# Editing an antibody interface against oxalate decarboxylase OxdC

The target is the bacterial oxalate decarboxylase OxdC, or the part of it given here: MFVYNKDVELSDLGGGVSRKILAYSDNIMSCEVYFETGAIGALHHHPHEQLTYVLSGSFEFTIGDEKKIVNQGDVLYKQPNVEHGCVCLEKGVLLDNFTPMRRDFIE

The starting antibody Fv, with its heavy and light chains each numbered sequentially, is: VH: QVQLQQSGAELVKPGASVKISCKASGYTFTSFPINWVKQRPGKGLEWIGQIHPRDGYTNYNGKFKGKATLTADKSSSTAYMQFSSLTSEDSAVYFCARENLDFDPKFDYWGQGTTLTVSS VL: DIQMTQTTSSLSASLGDRVSISCRASQDIFNFLNWYQQKPDGTVKLLIHYASRLHSGVPSRFSGSGFGTDYSLTITNLEQEDIATYFCQQVFNHPWTFGAGTKLEIK

Nothing here is measured in the laboratory: every structure and every outcome is a computed prediction.

## The histidine loop and its neighbours

The first step is heavy Y57N, in CDR-H2. For this variant, predicted affinity falls relative to the starting design. The tyrosine lies against target H45 and N81, whereas the smaller asparagine reaches only N81, and heavy Q50 also loses its hydrogen bond to H45. A broad ring seems to span these two loop residues better than a short amide can. The tyrosine stays.

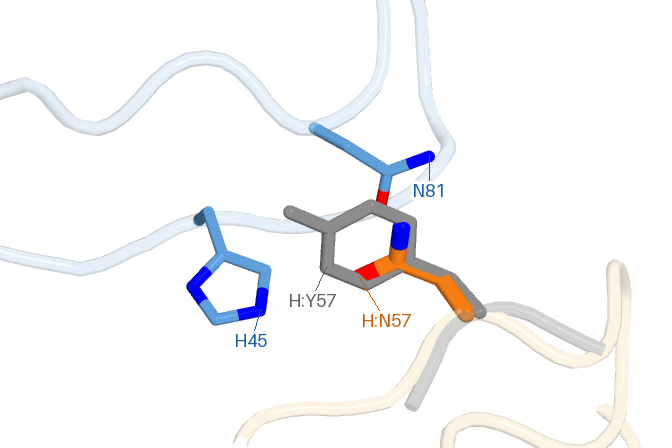
Heavy Y57N beside target H45 and N81, with the old side chain in gray, the new one in orange and target residues in blue. In every panel, a dashed line is a polar contact in that particular model; the text goes by what most predictions agree on, which may be fewer bonds.

As a result of light H94R, in CDR-L3, predicted affinity is gained. The histidine only grazes target H45, while the arginine hydrogen-bonds to it and forms a salt bridge with target E83. Heavy N59 also acquires a hydrogen bond to H45. A long cation suits a nearby carboxylate, although the benefit could come from removing the histidine as well as from these new bonds. This variant becomes the best design so far.

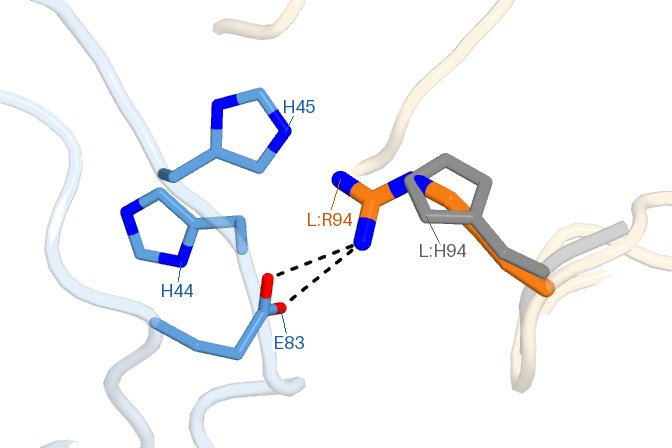
Light H94R with target H44, H45 and E83.

Due to heavy T28H + light F32W, the modelled interaction is severely undermined. In CDR-H1, the threonine rests on target R103 and hydrogen-bonds to E107 through both backbone and side chain. In CDR-L1, the phenylalanine covers target A42. Both replacements are bulkier and may crowd their sites, but the variant cannot be placed reliably on the target, and neither edit can be blamed separately. Both are discarded.

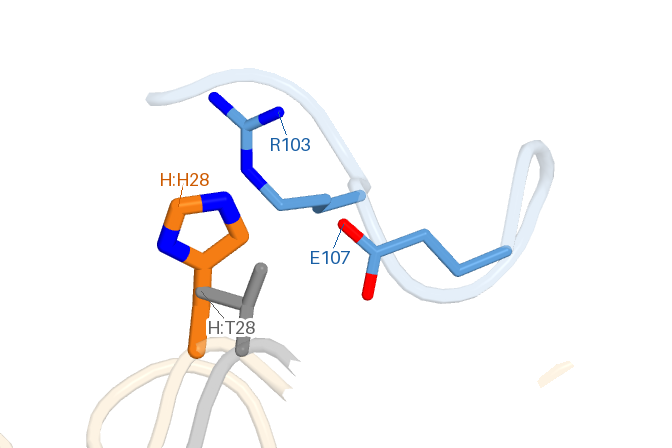
Heavy T28H with target R103 and E107.

The next step, heavy L101M in CDR-H3, is predicted to be beneficial. Leucine brushes target H44, H45, R102 and D104, whereas methionine settles against H46. An unbranched, flexible side chain may be easier to accommodate here than a branched one, so relief of an awkward fit could matter as much as the added contact. The edit joins light H94R in the best design so far.

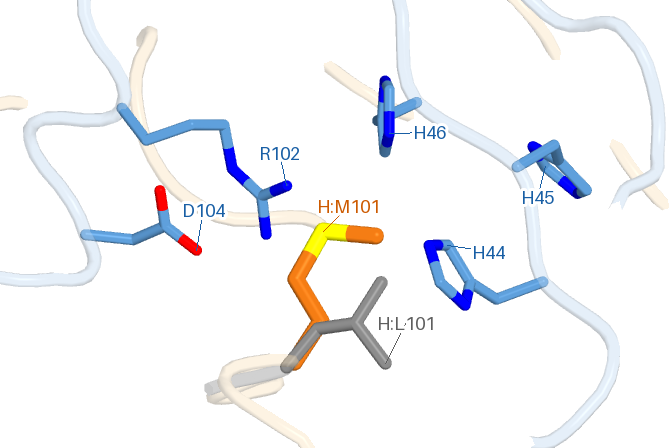
Heavy L101M among target H44, H45, H46, R102 and D104.

For the heavy Q50R + heavy N59I variant, predicted affinity falls steeply. Both positions lie in CDR-H2 and face target H45, which Q50 engages with a hydrogen bond and N59 touches lightly. Exchanging two neutral amides for a large cation and a branched hydrocarbon plausibly spoils the polar surroundings of that histidine. No dependable bound arrangement emerges to show which edit does the damage, and the pair is dropped.

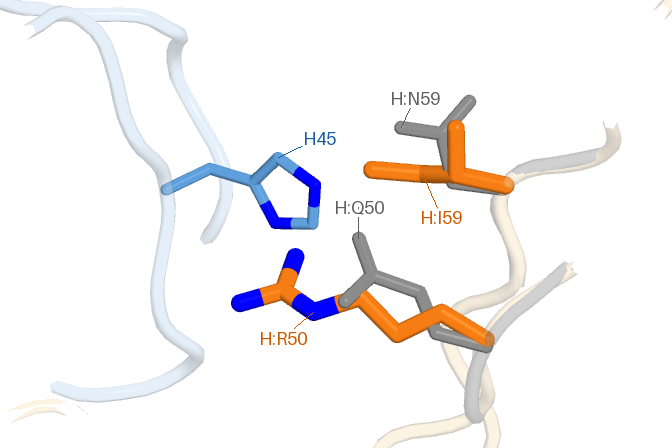
Heavy Q50R + heavy N59I near target H45, with the variant laid onto the earlier design's pose.

As a result of heavy Q50F alone, much predicted affinity is lost. The phenylalanine lies against target H45 but cannot reproduce the glutamine's hydrogen bond. Elsewhere, light R53 loses its salt bridge with target D12. Together with the preceding step, this suggests that the position needs a neutral polar group of moderate size, so glutamine is retained.

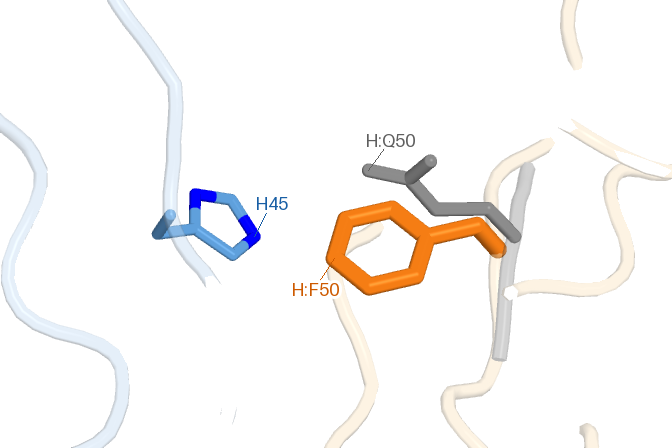
Heavy Q50F against target H45.

## The strand at D12 to G14 and the surrounding loops

Due to heavy Y57F + light R53N, the modelled interaction is essentially undisturbed. Phenylalanine keeps the tyrosine's contacts with target H45 and N81, which suggests that the ring matters more than the hydroxyl. In CDR-L2, the arginine touches target L13 and binds D12 through a salt bridge and a hydrogen bond to its backbone. Asparagine keeps only a glancing contact with L13, yet the pair shows no clear cost. With no gain either, it is not adopted.

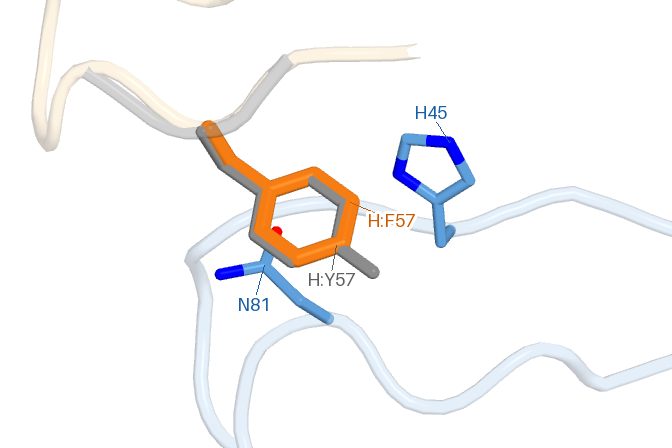
Heavy Y57F with target H45 and N81.

Heavy Y27E, in CDR-H1, is predicted to be strongly detrimental. The tyrosine itself hardly reaches target E107, and the glutamate makes no lasting contact. The larger change is next door, where heavy T28 still touches E107 but loses both hydrogen bonds to it and its contact with R103. New packing between heavy N59 and target H45 does not compensate. The tyrosine probably supports the loop that presents T28, and a carboxylate near E107 may add repulsion. The edit is rejected.

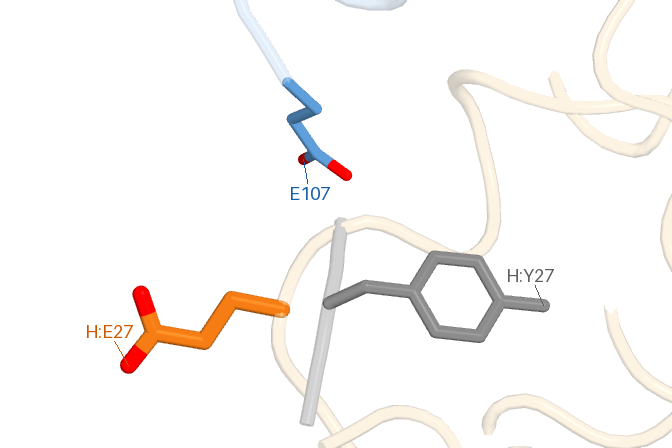
Heavy Y27E near target E107.

For the light Y50T variant, predicted affinity falls relative to the best design so far. This CDR-L2 tyrosine lies across target G14 and G15, while threonine reaches only G14. Glycines leave the backbone exposed as a surface on which a flat ring can rest, and the shorter side chain apparently covers too little of it. The tyrosine remains.

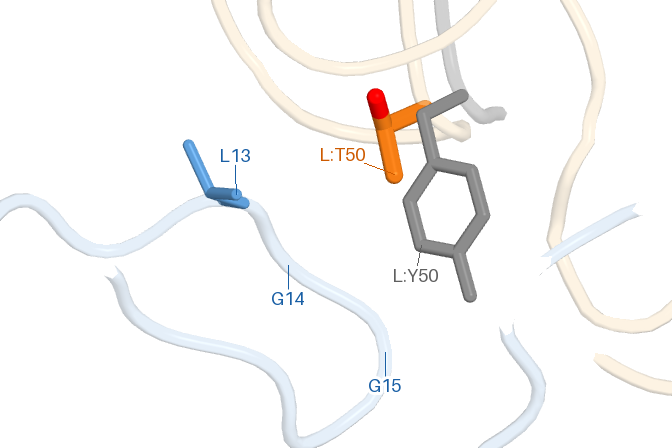
Light Y50T with target L13, G14 and G15.

As a result of heavy F32Y + heavy M101G, predicted affinity is neither clearly gained nor lost. The CDR-H1 tyrosine preserves the phenylalanine's packing on target D104 and E107 and adds a hydrogen bond to E107. Glycine gives up the methionine's contact with target H46, and the rest of CDR-H3 changes partners. Heavy D102 trades its salt bridge with target R19 for one with target R102, and also packs against and hydrogen-bonds to H44. Heavy F103 leaves target G14 and V17. Gains and losses may cancel, and neither edit is kept.

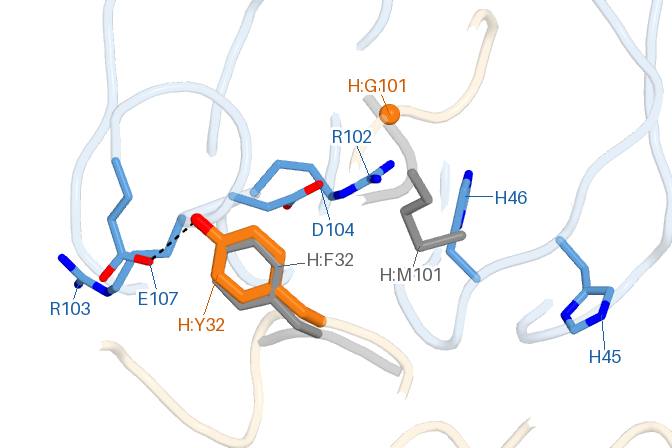
Heavy F32Y + heavy M101G with target H45, H46, R102, R103, D104 and E107.

Due to light R53M, the modelled interaction is left much as it was. Methionine keeps the contact with target L13 but forms neither the salt bridge nor the hydrogen bond with D12. As with asparagine at this position, those bonds appear dispensable, perhaps because water competes well for the charged groups. The loss of the same salt bridge is therefore unlikely to explain the result of heavy Q50F. The arginine stays.

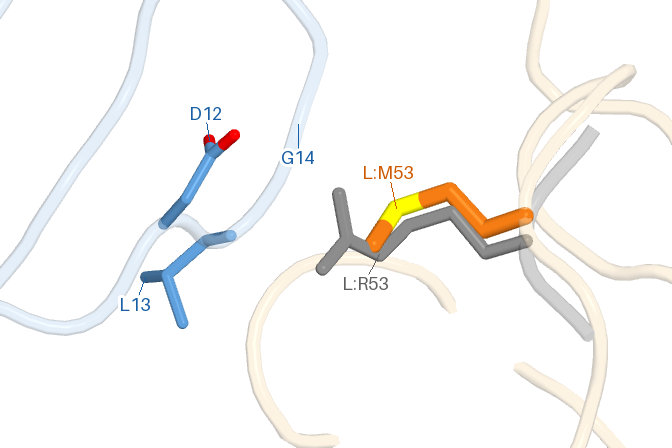
Light R53M with target D12, L13 and G14.

## The region of H45, P47 and N81

The computed effect of heavy Y57R is highly detrimental. The tyrosine's packing on target H45 and N81 gives way to a complex too uncertain to read. Across the side chains tried here, the two aromatic rings are accommodated, whereas the short amide and the long cation are not. The site seems to call for a flat, uncharged surface, and the edit is discarded.

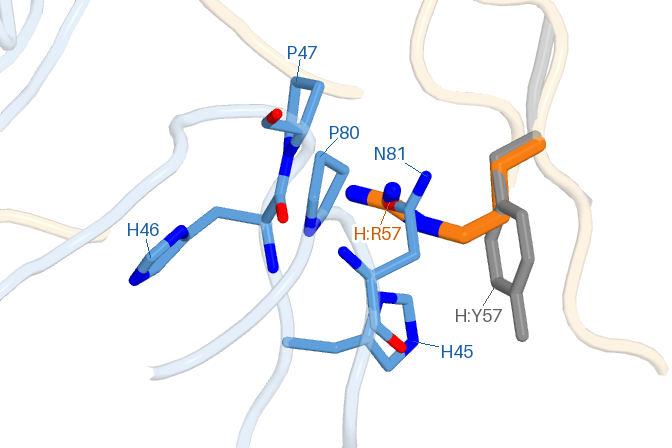
Heavy Y57R near target H45, H46, P47, P80 and N81, with the variant laid onto the earlier design's pose.

For the heavy M101G + light R94K variant, predicted affinity stays about level. Lysine hydrogen-bonds to target H45 in place of the arginine's salt bridge with E83. Glycine again forfeits the contact with target H46, heavy D102 again moves from target R19 to H44 and R102, and heavy F103 again releases G14 and V17. Since the same shift accompanies two different partner edits, it probably comes from the glycine, which may free CDR-H3 to find a comparable arrangement. The best design so far is unchanged.

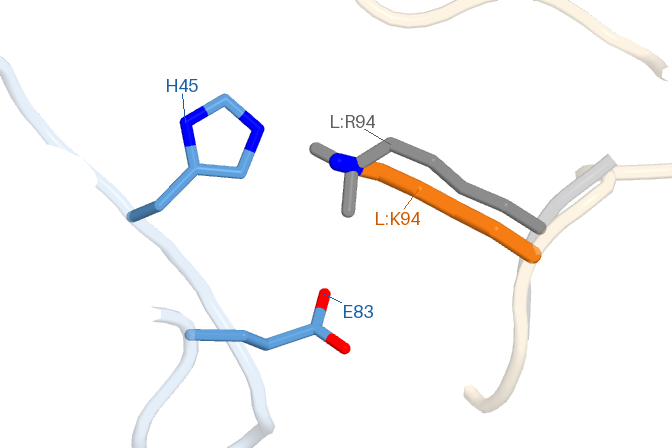
Light R94K with target H45 and E83.

As a result of heavy D55P, a large amount of predicted affinity is lost. The aspartate, in CDR-H2, rests on target P47 and hydrogen-bonds to N81. Proline cannot make that side-chain bond, and its ring restricts the backbone, possibly distorting a loop that carries several other contact residues. The variant has no reliable placement on the target, so this explanation remains tentative. The aspartate is retained.

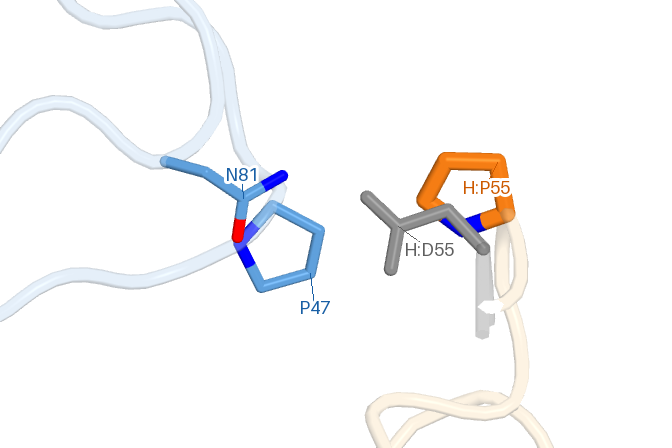
Heavy D55P with target P47 and N81.

Due to heavy R54Y + light F30H, the modelled interaction is reinforced. The CDR-H2 tyrosine lies on target P47 and P100, as the arginine does, and the CDR-L1 histidine takes over the phenylalanine's contact with target I40. Aromatic rings often stack well on prolines, which may help here. However, the unchanged partners do not explain the gain, and neither edit is tested alone. Both enter the best design so far.

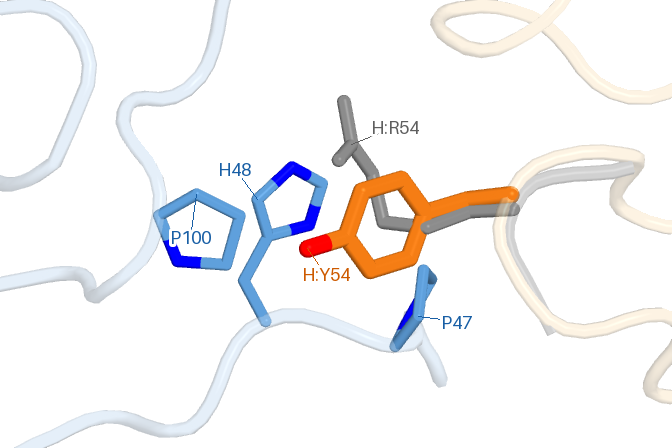
Heavy R54Y with target P47, H48 and P100.

## The contacts at E83 and R103

Light R94S is predicted to be largely inconsequential. Serine makes no persistent contact with the target, so the salt bridge with E83 disappears, as does the hydrogen bond from heavy N59 to target H45. Light R53 gains a hydrogen bond to the backbone of target L13. The salt bridge thus seems inessential in this background, and the earlier gain from light H94R may owe something to removal of the histidine. Arginine is kept.

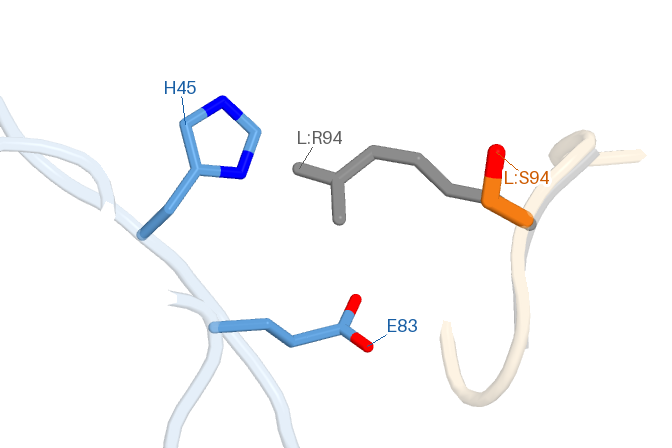
Light R94S with target H45 and E83.

For the heavy S31R variant, predicted affinity falls. Both side chains touch target R103 from CDR-H1, but the arginine brings a second positive charge close to it. Heavy T28 loses its contact with R103 and both hydrogen bonds to E107, the same losses seen with heavy Y27E. Light R53 gains a hydrogen bond to the backbone of target L13, without rescuing the variant. Repulsion and added bulk probably unsettle CDR-H1, and the serine stays.

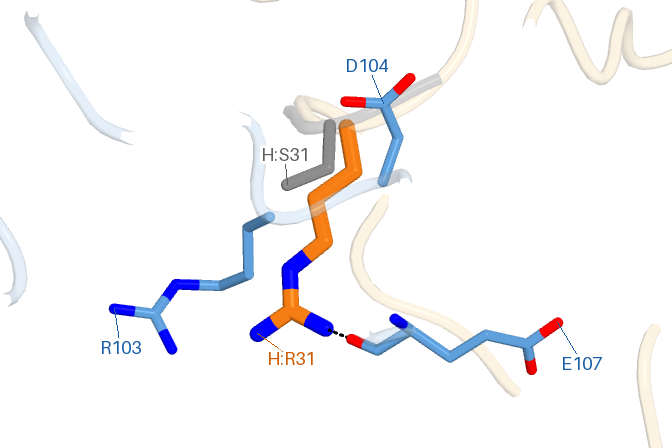
Heavy S31R with target R103, D104 and E107.

## What the target asks of a binder

The best design overall carries light H94R + heavy L101M + heavy R54Y + light F30H. Its interface is modelled with confidence, and it is predicted to bind far better than the starting design.

Its sequence is: VH: QVQLQQSGAELVKPGASVKISCKASGYTFTSFPINWVKQRPGKGLEWIGQIHPYDGYTNYNGKFKGKATLTADKSSSTAYMQFSSLTSEDSAVYFCARENMDFDPKFDYWGQGTTLTVSS VL: DIQMTQTTSSLSASLGDRVSISCRASQDIHNFLNWYQQKPDGTVKLLIHYASRLHSGVPSRFSGSGFGTDYSLTITNLEQEDIATYFCQQVFNRPWTFGAGTKLEIK

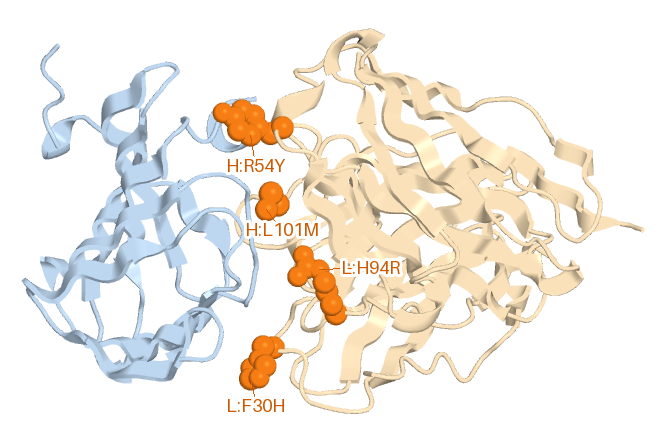
The whole final complex, with the target in pale blue, the binder in pale orange and the side chains that differ from the start as orange spheres.

The predictions favor a CDR-H2 closely fitted to target H45, P47 and N81, with a neutral amide at heavy 50, an uncharged aromatic ring at heavy 57 and aspartate rather than proline at heavy 55. Tyrosine at heavy 54, over target P47 and P100, is favored together with histidine at light 30, though their separate contributions are unknown. The target's glycines, G14 and G15, are better covered by a broad ring at light 50 than by a short side chain.

Near target R103 and E107, the predictions favor tyrosine at heavy 27 and a small, uncharged residue at heavy 31, leaving heavy T28 in place to make its hydrogen bonds. In CDR-H3, methionine is preferred to leucine at heavy 101, while glycine is tolerated in the pairs tried. Heavy D102 and F103 contact the target but are never edited, so their requirements remain open.

The light-chain salt bridges appear more negotiable. Light 53 accepts uncharged replacements, and at light 94 arginine is preferred to histidine, although serine does about as well. What the predictions chiefly advise avoiding is like charge beside target R103 or E107, bulky or charged replacements at heavy 50, and the loss of the aromatic rings that cover target H45 and the glycine pair.